Designing a minibinder for a Brevundimonas thioesterase

The surface this binder covers has two parts: the exposed edge of a beta strand, whose backbone is free to form hydrogen bonds, and a largely hydrophobic patch on the helix beside it. It belongs to a thioesterase domain-containing protein from Brevundimonas. Every structure here is computed, and every verdict on binding comes from a prediction about the interface, not a measurement.

The target sequence is: MTTAFSHPLRVRWAEVDAQGVVFNPNYFLYADVAATEFLRALGVVQTSTPDLLESYVVDARASFRAPARFDDLLDIGVRVDRIGRSSYALRIDVMRDGAVLVEVWLTYVRAVDGASIPLSETFRLALAATTSAGESSEDGKP

The 63-residue starting binder is: MKIKRYEEFMKELDELAKKYKVKSIEVKPDEEDDNGSWSMHGAKDKKAFDEFLKILFKYVENR

Structure prediction before any mutation:
């Protein structure tokens, strides 16, 4: 594994309490921003807008190790955890200087009028390509 | 993280789970050896996550 997506984000005043510590729920918003940038980097904002607009979070979990503070420069790593028929899951790590502060899991389902529908082939292939890129097809072997 | 008015907070989460048919919501605030966690599982309505976040902001934002 030699390539991973990461989104830089500087903590702003609007996101912190009076002590300069990020309000805990803002980590979900950071994860959402980074997930969107991840999907944009895959080109799916242009090719698969219906998938994105028709998807919503059905499962969310965050586990906290340490707080972020005002003016921290965070690196938010995003990867595909699982691809289902109508759903996909992202694992998102909020990091500072290489240390994970918060681990986030988000699972999305595509649904219209209350009924799940399959992810489009284009979208599924775009997500799957990130797991194939994680194979060491580049270098790495004698 | 700290939770204000814990009984009201849990009541709102229970009401959210019923209204949006969420299978479970878990909230583990900070304690001695635990930095806490939040989870929402099995939402059946697209509004559930946004409403979950609103409740979190309501009870965590004011110190």
């Amino acid at each position: 594994m030699t390539t991973a997506f990461s989104h830089p984000l500087r903590v702003r005043w609007a996101e912190v309490d009076a002590q300069g510590v990020v309000f805990n729920p803002n980590y979900f918003l950071y994860a959402d921003v980074a997930a969107t940038e991840f999907l944009r980097a895959l080109g799916v904002v242009q090719t698969s807008t219906p998938d994105l607009l028709e998807s919503y979070v059905v499962d969310a979990r965050a586990s906290f190790r340490a707080p972020a503070r005002f003016d921290d420069l965070l690196d938010i790593g995003v990867r595909v955890d699982r691809i289902g028929r109508s759903s996909y899951a992202l694992r998102i790590d909020v990091m500072r200087d290489g240390a994970v502060l918060v681990e986030v899991w988000l699972t999305y389902v595509r649904a219209v009028d209350g009924a799940s529908i399959p992810l489009s082939e284009t979208f599924r292939l775009a997500l799957a390509a990130t797991t194939s890129a994680g194979e060491s097809s580049e270098d790495g072997k004698p | 993280m700290k939770i204000k008015r814990y009984e009201e907070f849990m009541k709102e989460l229970d009401e959210l789970a019923k209204k949006y048919k969420v299978k479970s919501i878990e909230v583990k605030p900070d304690e001695e050896d635990d930095n806490g966690s939040w989870s929402m599982h099995g939402a059946k309505d697209k509004k559930a996550f946004d409403e979950f976040l609103k409740i979190l902001f309501k009870y965590v934002e004011n110190r």

The binder lays its second strand along the target's edge. Its Gly36, Trp38, Met40 and Gly42 form backbone hydrogen bonds with target Phe64, Ala62, Ala60 and Val58, respectively. Its second helix sets Phe49, Leu53, Leu56 and Phe57 against the patch around target Pro25, Phe28 and Leu29. Each trial makes substitutions in the best binder so far, called the parent, and is compared with it.

What happens with p.Ser39Val, p.His41Lys and p.Leu53Ile together? Computed binding goes up. On the binder's strand, Val39 keeps serine's contact with target Arg61, while Lys41 rests against target Asp59, which histidine only grazes. In the helix, Ile53 holds on to target Phe28 and also reaches Leu29, and binder Phe49 picks up target Leu106. Valine's preference for strands, a favorable charge pairing and closer packing could each contribute, but the trial cannot separate them. All three are carried forward.

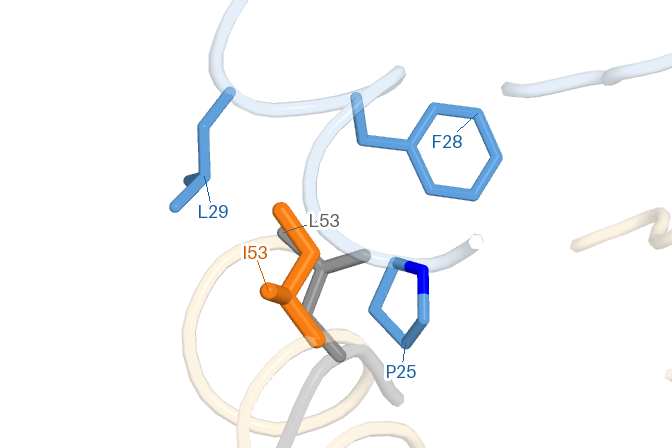
The p.Leu53Ile site, with the old side chain in gray, the new one in orange, and target Pro25, Phe28 and Leu29 in blue. Dashes in these pictures mark polar contacts in a single prediction; the text goes by what most predictions agree on, which may be fewer bonds.

How does the helix take p.Phe49Val and p.Ile53Thr? This variant is predicted to bind far worse. Binder Phe49 spans target Phe28, Val57, Ala60 and Leu106, whereas valine reaches only the first two. Thr53 loses target Leu29 and hardly meets Phe28, and contacts shift around binder Trp38 as well. The smaller side chains probably leave the hydrophobic patch underfilled, and the parent stays.

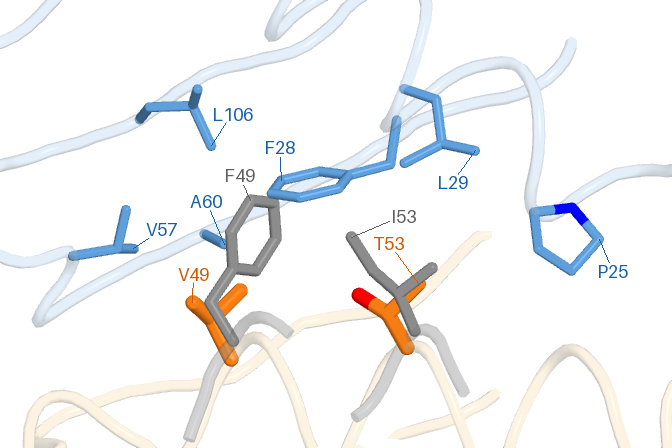
Binder p.Phe49Val and p.Ile53Thr beside target Phe28, Leu29, Val57, Ala60 and Leu106.

What about p.Met40Leu, p.Lys46Glu and p.Phe52Leu? Computed binding goes down sharply. In the parent, Met40 pairs with the backbone of target Ala60, the loop residue Lys46 lies against target Tyr56, and Phe52 in the helix meets target Phe28. The variant cannot be placed reliably on the target, so its contacts are unknown. Losing an aromatic ring or reversing a charge might be responsible.

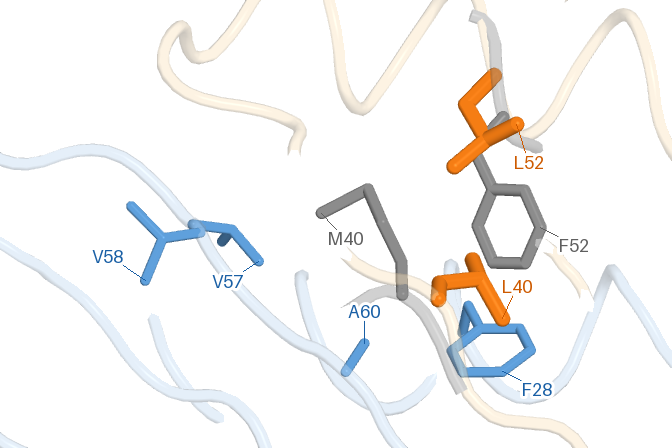
Binder p.Met40Leu and p.Phe52Leu with target Phe28, Val57, Val58 and Ala60.

What does p.Arg63Asn do at the binder's C-terminus? It is predicted to improve binding. Arginine only brushes target Asp17 and Gln19, and asparagine makes no lasting contact, so the contacts do not explain the gain. Asn63 becomes part of the parent.

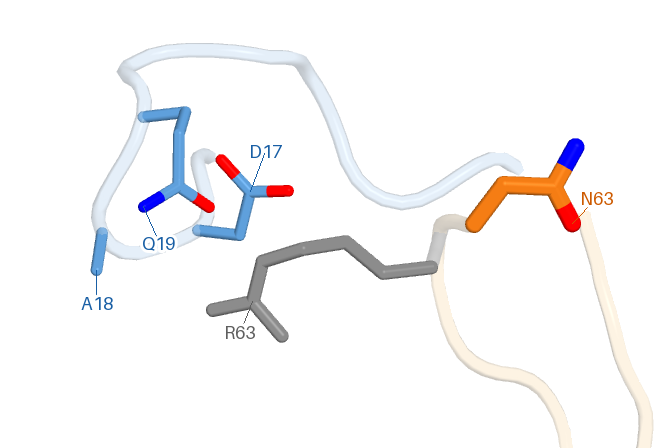
Binder p.Arg63Asn near target Asp17, Ala18 and Gln19.

How does p.Gly36Trp fare in the loop before the binder's second strand? It is predicted to weaken binding. Tryptophan keeps glycine's backbone hydrogen bond to target Phe64 and adds packing against that residue, but binder Met1 shifts from target Phe64 to Asn24. The large ring may displace Met1, or the loop may need glycine's flexibility. An added contact is not necessarily a net gain, and glycine stays.

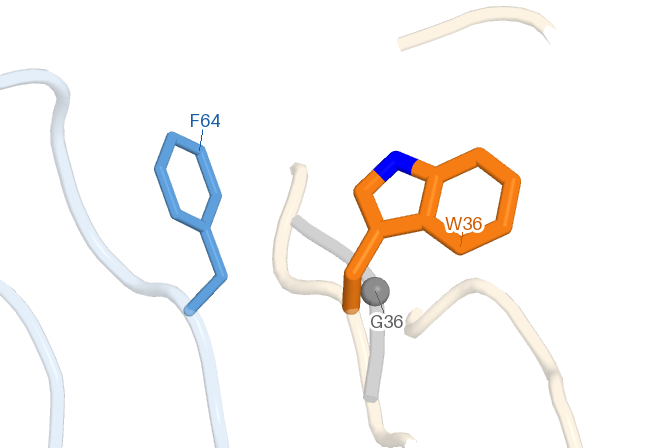
Binder p.Gly36Trp next to target Phe64.

What follows from p.Lys41Leu, p.Asp45Ile and p.Phe57Val? The result is expected to be a much weaker binder. The parent's Lys41 touches target Asp59, its Asp45 skims target Tyr56, and its Phe57 covers target Pro25, Asn26 and Leu29. No dependable arrangement emerges for the variant. Removing the ring from the helical patch and the positive charge from beside an aspartate are both plausible costs.

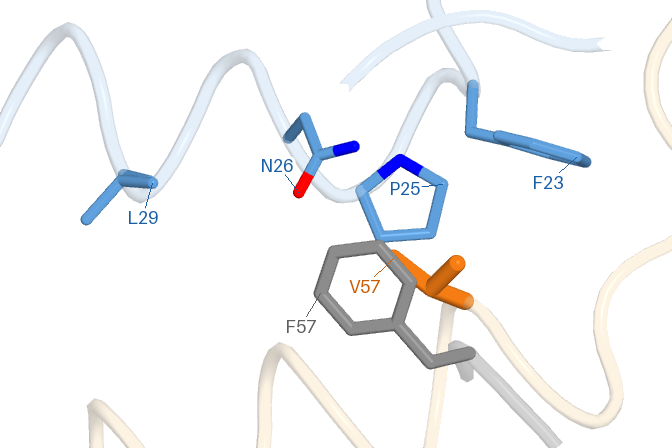
Binder p.Phe57Val with target Phe23, Pro25, Asn26 and Leu29.

What if the loops flanking the strand receive p.Gly36Leu and p.Gly42Arg? Computed binding goes far down, and the binder's position becomes uncertain. In the parent, Gly36 bonds to the backbone of target Phe64, and Gly42 to target Val58 and Asp59. Glycine fits tight spaces and unusual backbone angles, so side chains here may disturb both ends of the pairing.

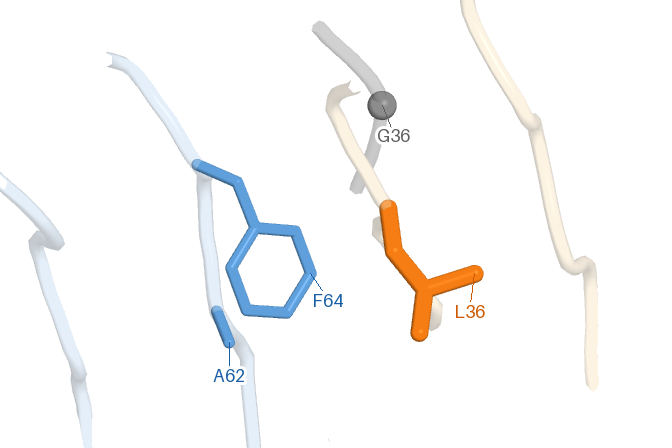
Binder p.Gly36Leu laid onto the parent's pose, with target Ala62 and Phe64.

How do p.Trp38Glu and p.Leu56Met compare with the parent? They are predicted to impair binding severely. Binder Trp38 nestles among target Asn24, Pro25, Phe28 and Phe64. Glutamate keeps the backbone bond to target Ala62 and touches both phenylalanines, but loses Asn24 and Pro25. In the binder's helix, Met56 retains target Pro25 and gives up Phe28. A charge in this mostly nonpolar hollow is probably costly, though the methionine may share the blame.

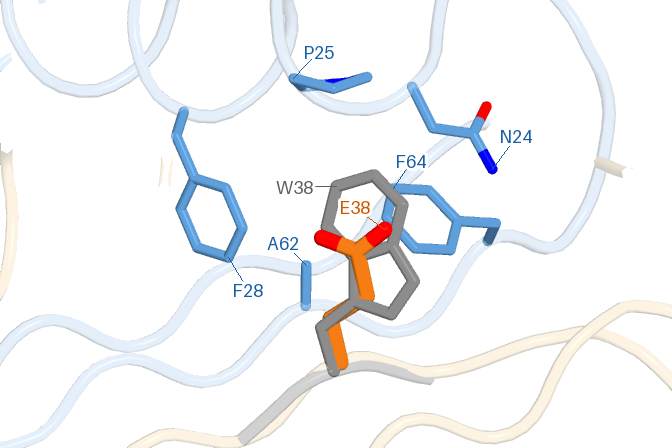
Binder p.Trp38Glu among target Asn24, Pro25, Phe28, Ala62 and Phe64.

What does p.Gly42Leu do on its own? The variant is predicted to bind far worse, with no trustworthy model of the complex. Here the loss belongs to one position. Binder Gly42 brings its backbone close to target Val58 and Asp59, and leucine likely crowds that approach or resists the shape of the loop.

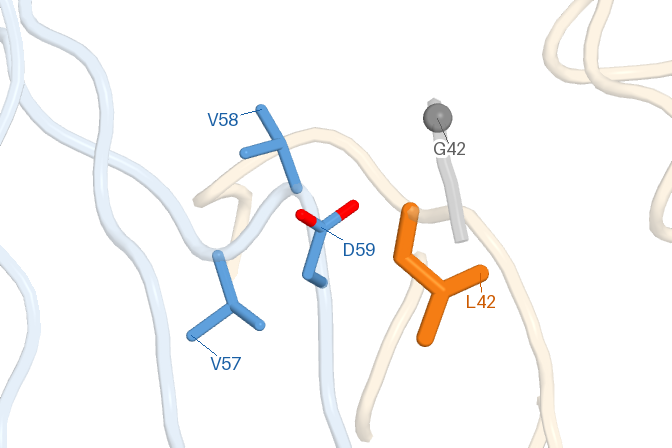
Binder p.Gly42Leu laid onto the parent's pose, with target Val57, Val58 and Asp59.

And p.Trp38Arg with p.Ala43Glu? Computed binding goes down steeply, leaving the new contacts unresolved. The parent uses Trp38 to fill the space between target Phe28 and Phe64, and Ala43 both to bond with and to lean on target Val58. Each substitution puts a charge in place of a packed nonpolar side chain, which may explain the loss.

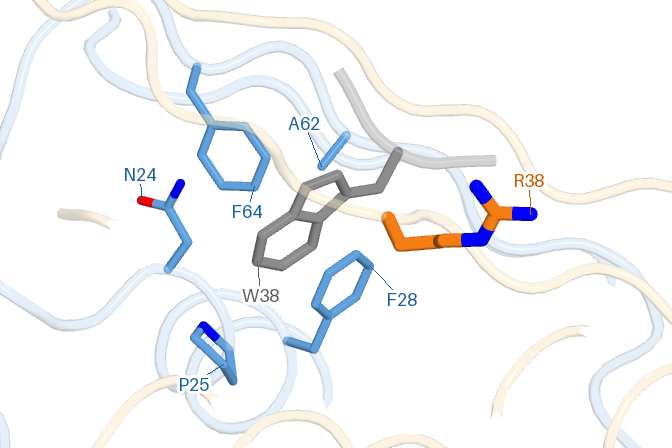
Binder p.Trp38Arg with target Asn24, Pro25, Phe28 and Phe64.

Where do p.Trp38Tyr, p.Lys41Leu and p.Val60Met lead? They are predicted to weaken binding greatly, and the variant finds no convincing placement. Tyrosine keeps an aromatic ring at binder position 38 but adds a polar hydroxyl. Leucine removes the charge beside target Asp59, and methionine lengthens a side chain that sits against target Pro25 in the parent. Any of these could matter.

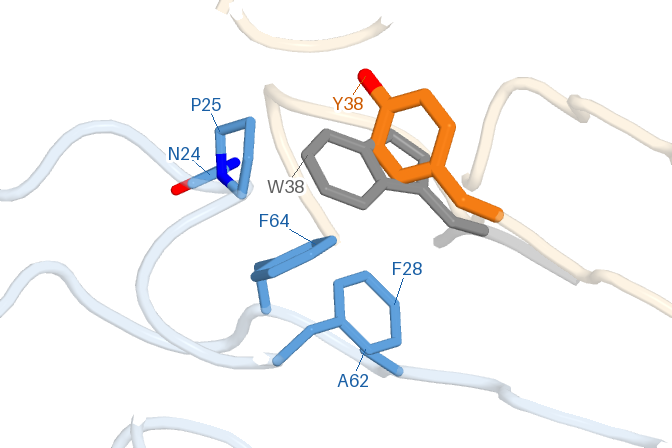
Binder p.Trp38Tyr with target Asn24, Pro25, Phe28 and Phe64.

What is the effect of p.Met1His, p.Gly42Phe and p.Lys44Ile? This design is expected to be a far weaker binder, and how it would sit is unclear. The parent's Met1 rests on target Phe64, while its Lys44 only grazes target Tyr56. Given the result with leucine alone, replacing binder Gly42 next to target Val58 and Asp59 is the leading suspect.

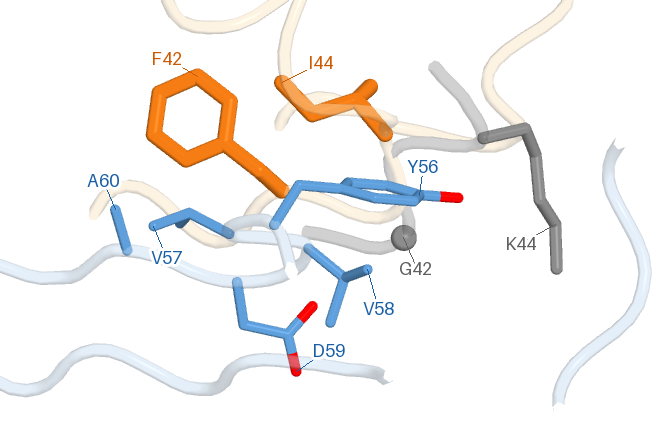
Binder p.Gly42Phe and p.Lys44Ile laid onto the parent's pose, along target Tyr56 to Ala60.

How about p.Lys41Phe, p.Ile53Gln and p.Asn62Asp? Computed binding goes down a long way, without a reliable complex to inspect. In the parent's tail, Asn62 hydrogen-bonds to target Asp17 and the backbone of Val21 and Val22, and touches Phe23. Aspartate lacks the amide's hydrogen-bond donor and could repel target Asp17. The other substitutions remove the charge near target Asp59 and bring a polar group toward target Phe28 and Leu29, so the cause remains open.

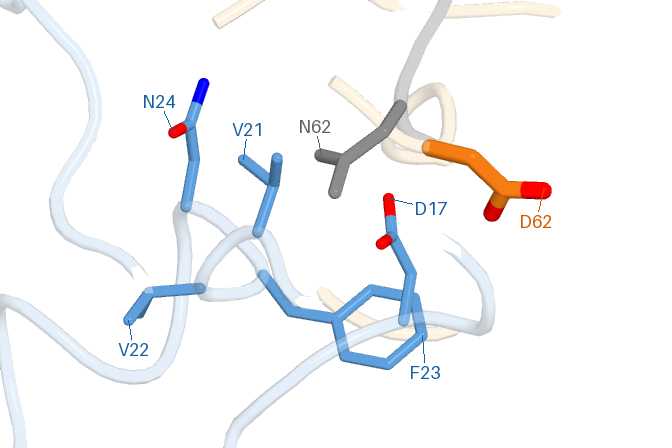
Binder p.Asn62Asp with target Asp17, Val21, Val22 and Phe23.

What comes of p.Met1Gln, p.Lys44Thr and p.Phe49Val? The combination is predicted to bind much worse, and its contacts cannot be assigned. The two loop substitutions alter residues that meet target Phe64 and, faintly, Tyr56 in the parent. Valine at binder position 49 has now appeared in two large losses, suggesting that the ring's reach to target Ala60 and Leu106 matters, although neither trial isolates it.

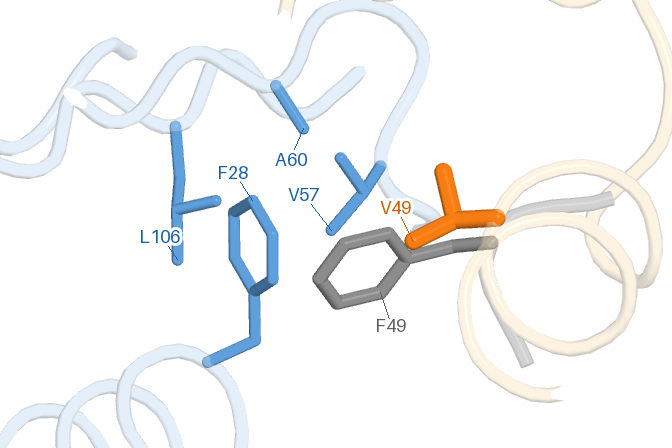
Binder p.Phe49Val with target Phe28, Val57, Ala60 and Leu106.

How does the parent respond to p.Gly36Tyr, p.Trp38Tyr and p.Asn62Asp? Together they are predicted to impair binding heavily. Both tyrosines preserve their backbone bonds, and Tyr38 touches the same target residues as tryptophan. Binder Asp62, however, loses asparagine's hold around target Asp17. Binder Met1 also leaves target Phe64, and Ile53 leaves target Leu29. The lost tail contact is a plausible cause, but either tyrosine may contribute.

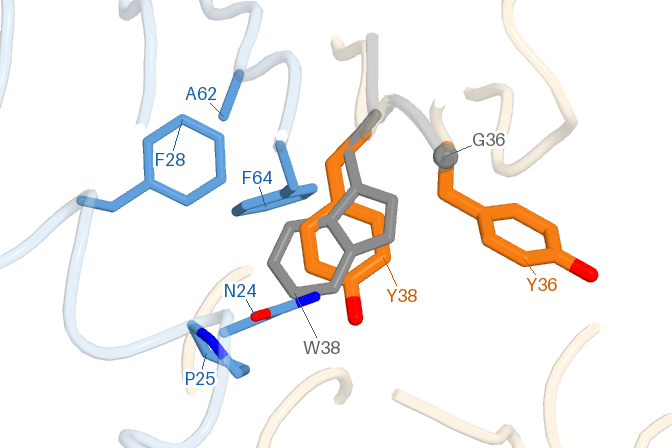
Binder p.Trp38Tyr and p.Gly36Tyr with target Asn24, Pro25, Phe28, Ala62 and Phe64.

What do p.Val39Lys, p.Gly42Ala and p.Asp45Arg bring? Computed binding goes down sharply, and the variant has no reliable position on the target. Lysine would put a positive charge where binder Val39 meets target Arg61, and arginine reverses a charge near target Tyr56. Even alanine's methyl group may be too much beside target Val58 and Asp59, though it is not tested alone.

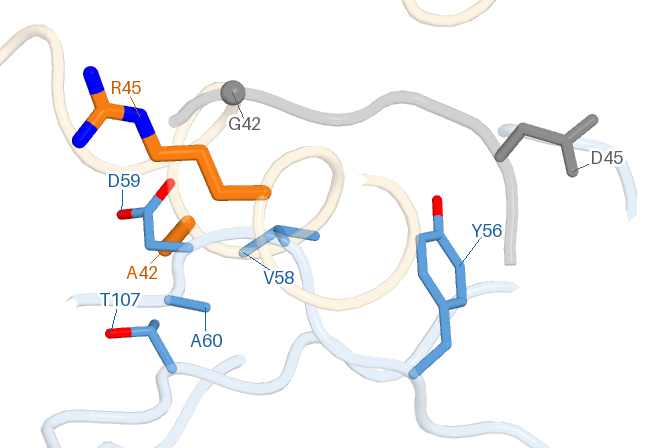
Binder p.Gly42Ala and p.Asp45Arg laid onto the parent's pose, with target Tyr56, Val58 and Asp59.

What happens with p.Ser37Tyr and p.Trp38Phe in the strand? They are predicted to strengthen binding. Tyr37, like serine, only skims target Ala62, Ser63 and Phe64. Phe38 keeps tryptophan's packing partners and its backbone bond to target Ala62, while binder Met1 gains target Asn24. Such similar contacts explain little. Phenylalanine may fit the hollow more comfortably, or tyrosine may steady the strand. Both substitutions are kept.

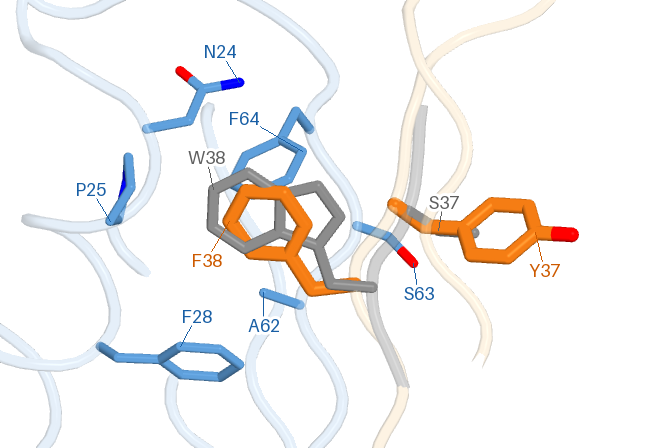
Binder p.Trp38Phe and p.Ser37Tyr with target Asn24, Pro25, Phe28, Ala62, Ser63 and Phe64.

That variant is the best overall. It carries p.Ser37Tyr, p.Trp38Phe, p.Ser39Val, p.His41Lys, p.Leu53Ile and p.Arg63Asn, has a confidently modelled interface, and is predicted to bind far better than the starting binder.

Its sequence is: MKIKRYEEFMKELDELAKKYKVKSIEVKPDEEDDNGYFVMKGAKDKKAFDEFIKILFKYVENN

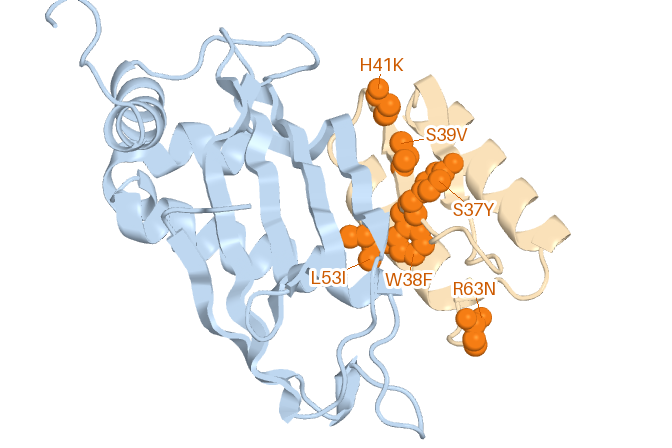
The whole final complex, with the target in pale blue, the binder in pale orange, and side chains that differ from the start as orange spheres.

Against this target, the predictions favor a binder that pairs with the strand edge from target Val58 to Phe64 while covering the neighboring helix. Glycine is preferred at binder positions 36 and 42, where single bulky replacements lower computed binding, severely so at 42. Position 38 suits phenylalanine or tryptophan, and the favored strand has valine at 39 and lysine at 41, beside target Asp59. On the binder's helix, the models favor phenylalanine at 49, 52 and 57 and branched hydrophobic side chains at 53 and 56, which together cover target Pro25, Phe28 and Leu29. In the tail, they favor asparagine at 62, bonding to target Asp17, and asparagine over arginine at 63.

The predictions argue against charges at binder positions 38 and 43, smaller or polar residues on the helix's contact face, and aspartate at 62. These warnings are less certain than those about the glycines, because they rest on trials with several substitutions at once.